The target is a DUF86 domain-containing protein from a Desulfurococcaceae archaeon. The site is a largely helical surface with adjoining loops, and the binder is a 123-residue nanobody. All structures here are predictions, and every change in binding is calculated from those modelled interfaces rather than measured.

Target sequence: MSEVPVSCYSEALRLVKDAVDSYVKYRKDGRLSDLKHALASLLRSYVLLLEGRYLPELDLTNLASIALDKGIISRELYSDVVTANLILNGYLSSDLSFVEEVFNKLLDKLSKHDPYVSQQMYLFRY

Starting nanobody: QVQLQESGGGLVQAGGSLRLSCTTSGLTPNIYLISWFRQAPGEEREFVGAIVYVNDRTDYADSVKGRFTISRDNAKNTFYLQMNSLKTEDTAVYYCAALEYIPRTGEPEYSYWGQGTQVTVSS

A model of the two together, with the target as the first chain:
């Protein structure tokens, strides 16, 4: 974690911005694909910062499993991501407000985990 | 190796209750959902309900909400389907299934199925 290259931080910030942009778009148009993209981009930024390198395209559950193994999300948040993924894939008939809450929890957790990313995310907001 | 076996099926009168069991062995960390399905003769298999393995959140088909409840007993490696207020239309073979995450593709899939247990609801 302490040896993350500068290029990884740049790509992680791009992924966070992409996640936030996709979430804002989802809030305007209600497209499920935009919500799925937002979650995936956010978790991918997590994994990039943890592994210090670009990883193959992984699904939400794999990304969350890596984040759990590295200790930056709790088992509770991990199971929330698994549940959100099942909802997004149509295996559970819960409303999307739960998935929205998971996105916001992950965004908040990322901002607290890495001070450099937290500073850049603050600049994105206003 | 993942195995599922249903038990507890039988004949019951309408308005009665029955509890099915799904005894599991060899569940792996990539199992995310334990689900119940049913199939009547000449009909397609129908979702009944599911329990999320990691946190016990449940979901049910509209046709069984309020009548059926899924639970588990970890000491016995068993999942239960409690069926109350049974109707003749609940007559079917009931299956339990495990949804796994496929490591290479990341796609969820019902890879493991039990052999089924017959439930017959008479009027």
């Amino acid at each position: 974690m302490s040896e993350v290259p500068v290029s990884c931080y740049s790509e992680a910030l791009r992924l966070v911005k992409d996640a936030v942009d996709s979430y804002v778009k989802y809030r305007k148009d209600g497209r499920l694909s935009d919500l799925k993209h937002a979650l995936a981009s956010l978790l991918r930024s997590y994994v990039l910062l943890l592994e210090g390198r670009y990883l193959p395209e992984l699904d939400l559950t794999n990304l969350a499993s890596i984040a759990l193994d590295k200790g930056i999300i709790s088992r509770e948040l991990y199971s929330d991501v698994v549940t959100a993924n099942l909802i997004l894939n149509g295996y559970l008939s819960s409303d999307l407000s739960f998935v929205e809450e998971v996105f916001n929890k992950l965004l908040d957790k990322l901002s607290k985990h890495d001070p450099y990313v937290s500073q850049q995310m603050y600049l994105f907001r206003y | 190796q993942v195995q599922l076996q249903e038990s507890g099926g039988g004949l019951v009168q309408a308005g009665g209750s029955l509890r099915l069991s799904c005894t599991t062995s060899g569940l792996t960390p990539n199992i995310y959902l334990i689900s119940w399905f049913r199939q009547a003769p000449g009909e397609e298999r129908e979702f009944v309900g599911a329990i999320v393995y990691v946190n016990d959140r449940t979901d049910y088909a509209d046709s069984v909400k309020g009548r059926f409840t899924i639970s588990r007993d970890n000491a016995k490696n068993t999942f239960y389907l409690q069926m109350n207020s049974l109707k003749t239309e609940d007559t079917a073979v009931y299956y339990c299934a495990a949804l796994e995450y496929i490591p290479r593709t990341g796609e969820p899939e019902y890879s493991y199925w039990g052999q089924g247990t017959q439930v017959t609801v008479s009027s």

Residues are numbered sequentially along each chain, not by an antibody scheme. In the starting model, the binder's CDR1 meets target T61, V82, Y91 and L92. CDR2 runs along target S79, T83 and L86 to the loop bearing L92 and S93, while CDR3 reaches target D59, N62 and Y91. Both chains have a D59. Every swap is made in the binder, on the running best.

## Trial 1: N55→R

N55→R in CDR2 lowers predicted affinity. The asparagine lies against target S79 and hydrogen-bonds to T83, whereas the arginine variant cannot be placed reliably on the target. A long, charged side chain may be a poor substitute for a short amide in this bond. N55 stays.

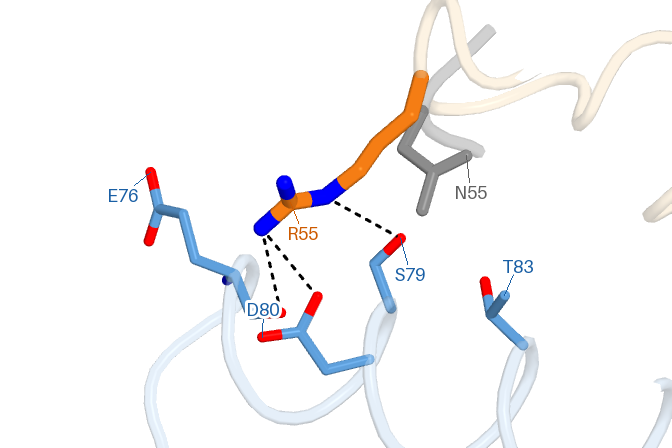
N55→R near target E76, S79, D80 and T83, with the old side chain in gray, the new one in orange and target residues in blue. Here and below, any dashes link polar atoms that lie close in one sampled model; the discussion ignores those that don't recur across predictions.

## Trial 2: N55→V

At the same position, N55→V is predicted to bind much worse. Valine is close to asparagine in size, but its side chain cannot hydrogen-bond to target T83, and the binding mode becomes uncertain. Compactness alone appears insufficient, and the swap is dropped.

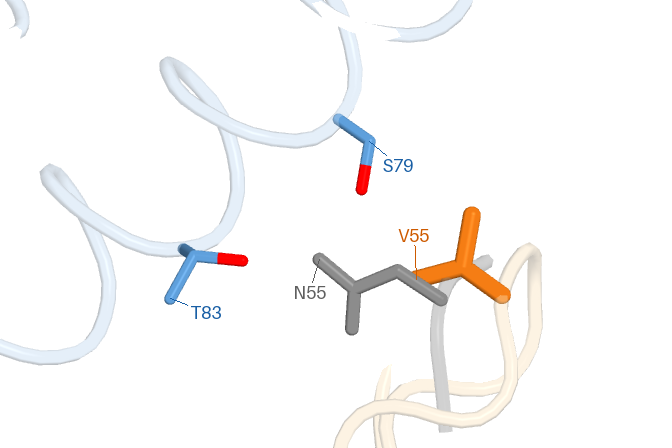
N55→V beside target S79 and T83.

## Trial 3: Y32→H

Y32→H in CDR1 is expected to enhance affinity. Histidine retains the tyrosine's contacts with target T61 and V82 and adds L86, while binder Y101 gains contact with target T61. The smaller ring may settle more easily against these helical residues. This variant becomes the running best.

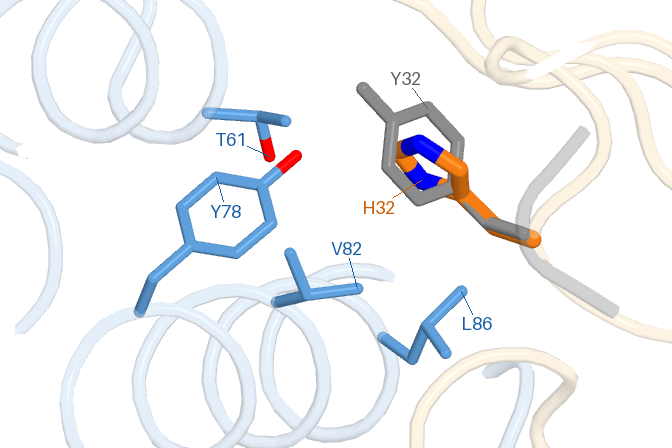
Y32→H among target T61, Y78, V82 and L86.

## Trial 4: L33→N

The neighboring CDR1 swap L33→N comes out far behind in the prediction. In the running best, leucine only grazes target L86, Y91 and L92, yet asparagine leaves the complex without a dependable pose. A polar amide may sit poorly beside this hydrophobic patch. L33 is kept.

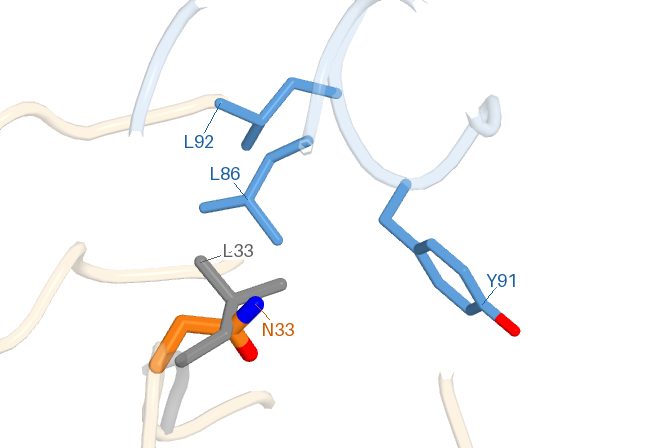
L33→N overlaid on the earlier design's pose, with target L86, Y91 and L92.

## Trial 5: L33→I

The calculation strongly disfavors L33→I. Isoleucine matches leucine in size and hydrophobicity but branches closer to the backbone, and the model again finds no secure placement. Leucine's exact shape seems to matter, although its light contacts with target L86, Y91 and L92 do not explain so large an effect. The swap is discarded.

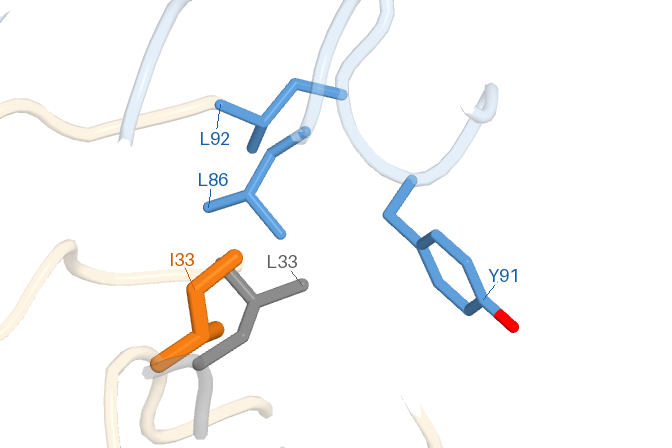
L33→I next to target L86, Y91 and L92.

## Trial 6: Y101→W

Y101→W in CDR3 leaves predicted affinity about the same. Tyrosine hydrogen-bonds to target D59 and rests against D59, T61 and N62. Tryptophan keeps the bond but lies against target N85, L86 and N89 instead, and binder P108 loses its backbone hydrogen bond to target Y91. The gains and losses plausibly cancel, and Y101 remains.

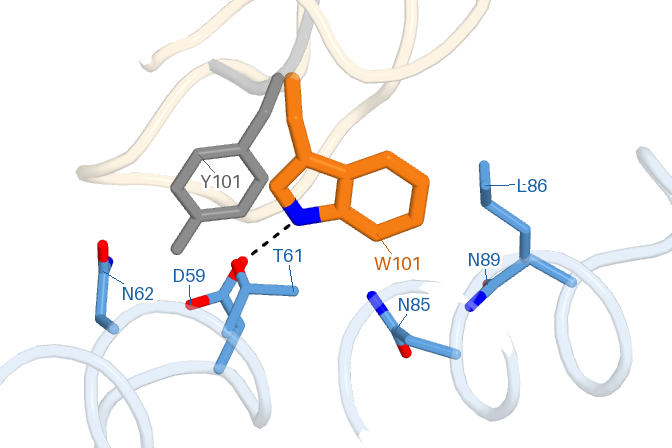
Y101→W with target D59, T61, N62, N85, L86 and N89.

## Trial 7: L33→R

With L33→R in CDR1, predicted affinity is much lower. The leucine at the edge of target L86, Y91 and L92 gives way to a long cation, and no reliable complex emerges. Charge near a hydrophobic patch could contribute, but the isoleucine result suggests a shape requirement as well. The running best is unchanged.

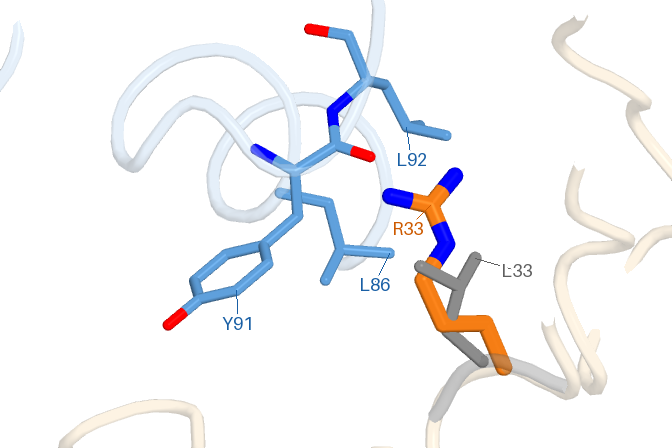
L33→R superimposed on the earlier design's pose, near target L86, Y91 and L92.

## Trial 8: R57→I

R57→I in CDR2 comes out level in the prediction. Arginine lies against target T83 and forms a salt bridge with D95, while isoleucine merely brushes T83. The salt bridge therefore seems to add little, as is common for charge pairs that compete with water. R57 is retained.

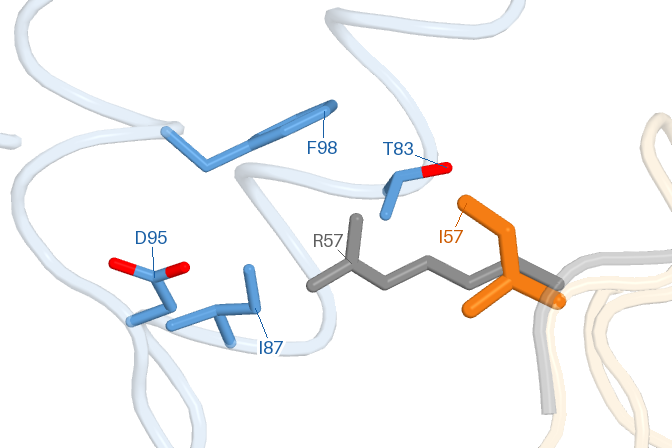
R57→I near target T83, I87, D95 and F98.

## Trial 9: V52→W

V52→W in CDR2 is expected to reduce affinity sharply. Valine nestles against target L86 and L92, and with tryptophan the model cannot settle on a binding mode. The large indole probably needs more room than these leucines leave. V52 stays.

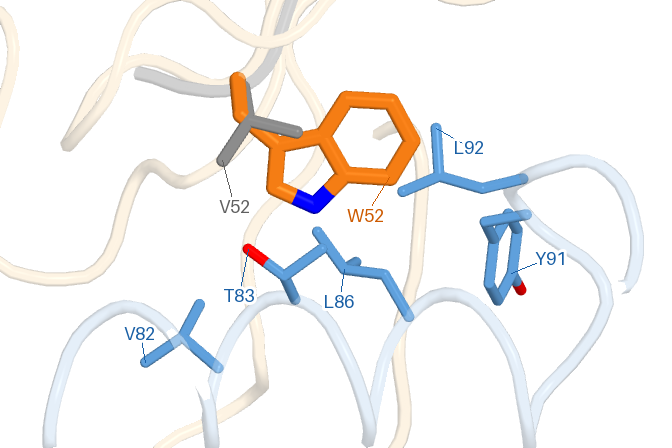
V52→W placed on the earlier design's pose, with target V82, T83, L86, Y91 and L92.

## Trial 10: Y110→K

Y110→K in CDR3 is predicted to bind far worse. The tyrosine rests against target Y91, pairing aromatic side chains, whereas the lysine variant has no well-defined pose. A flexible, charged chain likely cannot replace the flat surface of the ring. The swap is not kept.

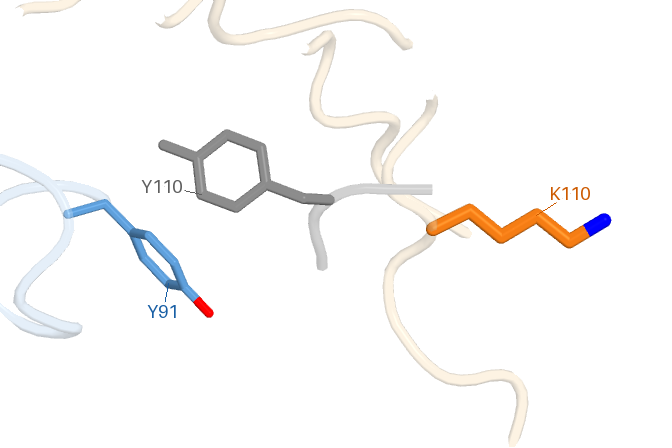
Y110→K beside target Y91.

## Trial 11: L33→F

L33→F in CDR1 falls far behind in the prediction. Phenylalanine offers more hydrophobic surface toward target L86, Y91 and L92, yet its complex is also uncertain. Polar, branched, charged and aromatic replacements all fare badly, so L33 may help hold the binder's loops in shape despite its slight contact with the target. It remains in place.

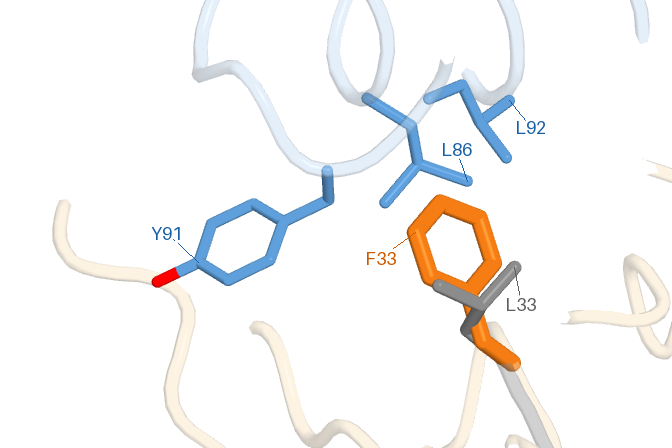
L33→F overlaid on the earlier design's pose, alongside target L86, Y91 and L92.

## Trial 12: Y101→H

The calculation favors Y101→H in CDR3. Histidine gives up the tyrosine's hydrogen bond to target D59 and its contacts with T61 and N62, making no consistent contact of its own. The pose shifts, bringing binder L33 against target Y91 and binder I102 against target N89 and Y91. Meanwhile, binder H32 loses target V82, and binder P108 loses its backbone bond to target Y91.

The smaller ring may allow a better overall seating, though the contacts alone do not account for the gain. H101 joins H32 in the running best.

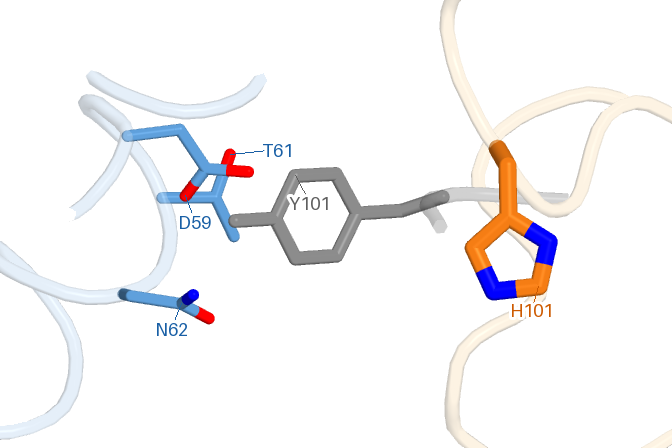
Y101→H near target D59, T61 and N62.

## Trial 13: V54→I

V54→I in CDR2 makes little difference to predicted affinity. Valine touches target S79 and V82, while isoleucine touches Y78 and S79. The longer side chain appears to trade one hydrophobic partner for another, and V54 is kept.

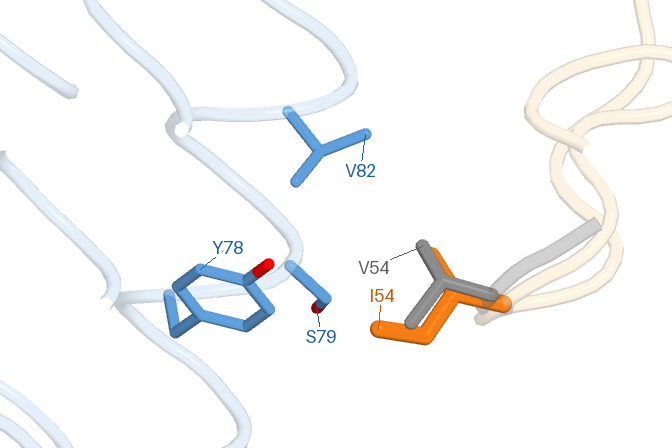
V54→I against target Y78, S79 and V82.

## Trial 14: N55→T

N55→T in CDR2 is disfavored by the calculation. Threonine only skims target S79 and D80 and lacks the asparagine's hydrogen bond to T83. Binder V54 also loses contact with target V82. Together with the arginine and valine results, this suggests that the amide's reach and geometry matter more than polarity alone. N55 stays.

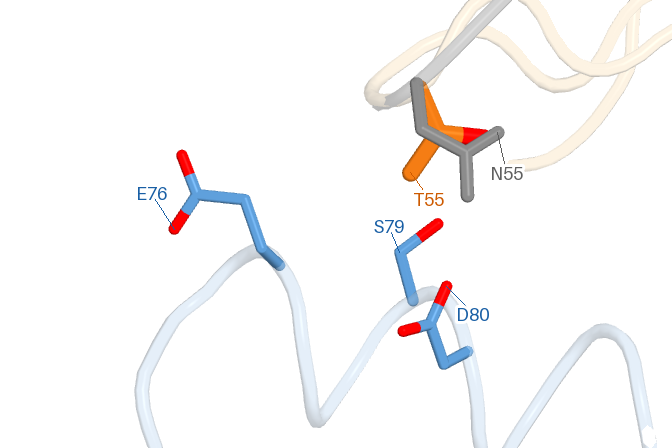
N55→T with target E76, S79 and D80, showing the old binder laid onto the new pose.

## Trial 15: P108→Y

P108→Y in CDR3 raises predicted affinity. Proline contacts target G90 and Y91, whereas tyrosine spreads across L86, N89 and Y91 and hydrogen-bonds to N85. A ring tipped with a hydroxyl plausibly suits this mix of hydrophobic surface and polar amides.

Elsewhere, binder H32 regains target V82, binder H101 hydrogen-bonds to target D59, and the backbone of binder P103 bonds to target N62. The contacts that binder L33 and I102 gained in trial 12 disappear. Y108 is carried forward with H32 and H101.

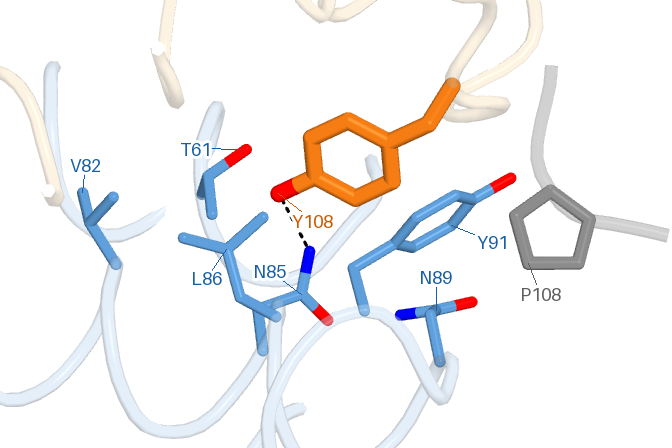
P108→Y with target T61, V82, N85, L86, N89 and Y91, showing the old binder laid onto the new pose.

## Trial 16: L99→K

Predicted affinity is lower with L99→K in CDR3. Lysine touches target Y91, as leucine does, and binder Y108 gains a hydrogen bond to target T61. However, binder R57, Y108 and Y110 lose contact with target T83, N89 and Y91, respectively. A charge in this hydrophobic cluster may loosen the surrounding fit. L99 is retained.

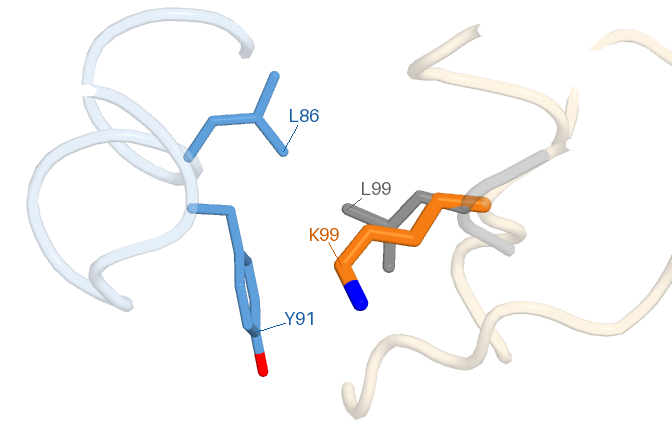
L99→K next to target L86 and Y91.

## Trial 17: P103→E

P103→E in CDR3 is roughly neutral in the calculation. Proline's backbone bond to target N62 gives way to glutamate hydrogen bonds with target N85 and the L60 backbone, but the new negative charge lies against target D59.

The pose shifts, so that binder L33 meets target L86 and Y91 and binder I102 meets target N85. Binder H32 loses target T61 and L86, and binder H101 loses its bond to target D59. Repulsion and lost contacts may offset the additions. P103 stays.

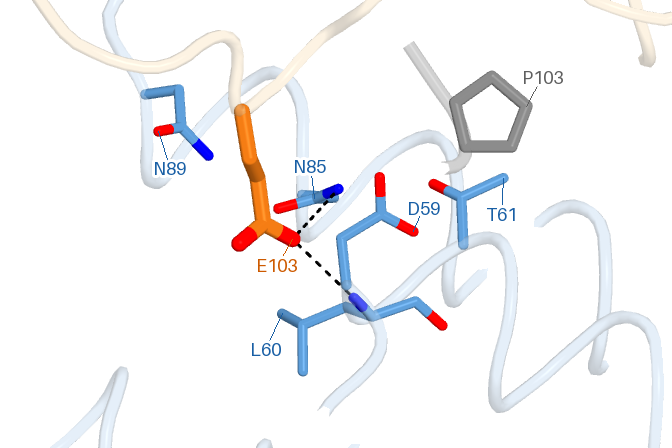
P103→E with target D59, L60, T61, N85 and N89, showing the old binder laid onto the new pose.

## Trial 18: R57→Y

R57→Y in CDR2 is predicted to bind about as well as the running best. Tyrosine keeps contact with target T83 and exchanges the D95 salt bridge for contacts with L92 and F98, while binder V52 loses target L92. As with isoleucine, the position appears tolerant, and R57 is kept.

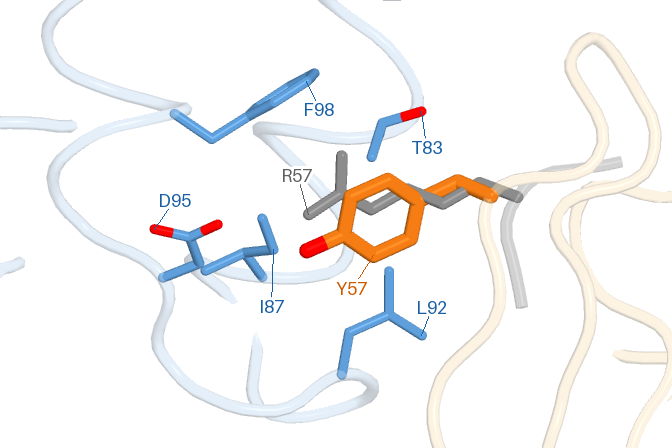
R57→Y among target T83, I87, L92, D95 and F98.

## The final design

The best design overall carries Y32→H + Y101→H + P108→Y. Its predicted affinity is much higher than that of the starting nanobody, and its interface is modelled with confidence.

Final nanobody: QVQLQESGGGLVQAGGSLRLSCTTSGLTPNIHLISWFRQAPGEEREFVGAIVYVNDRTDYADSVKGRFTISRDNAKNTFYLQMNSLKTEDTAVYYCAALEHIPRTGEYEYSYWGQGTQVTVSS

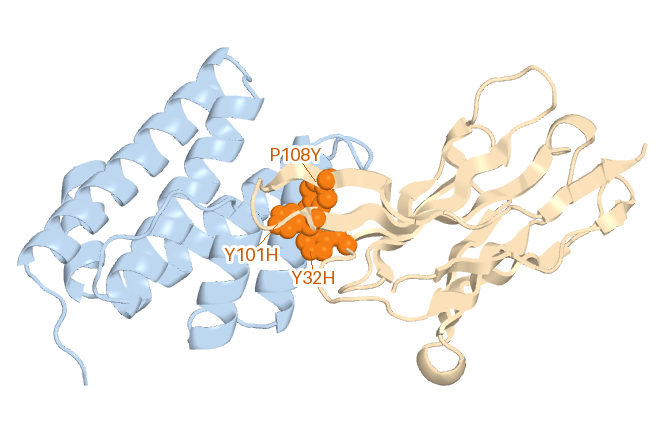
The whole final complex, with the target in pale blue, the binder in pale orange and the side chains that differ from the start as orange spheres.

The predictions favor a binder that covers target L86, Y91 and L92 with well-fitted hydrophobic and aromatic side chains. Binder V52 supplies a small one against the leucines, while L99 and Y110 meet target Y91. A tyrosine at binder position 108 covers the same patch and reaches target N85 with a hydrogen bond. Around target T61, the calculation prefers compact histidine rings to tyrosines at binder positions 32 and 101.

Polar contacts border this core. Asparagine is favored at binder position 55 for its bond to target T83, and binder D59 hydrogen-bonds to target S93, although no trial tests its contribution. Binder positions 54, 57 and 103 tolerate the swaps tried without a predicted gain. The calculation argues against a bulky ring at binder position 52, lysine at 99 or 110, and replacing N55 or L33, even though that leucine makes little direct contact with the target.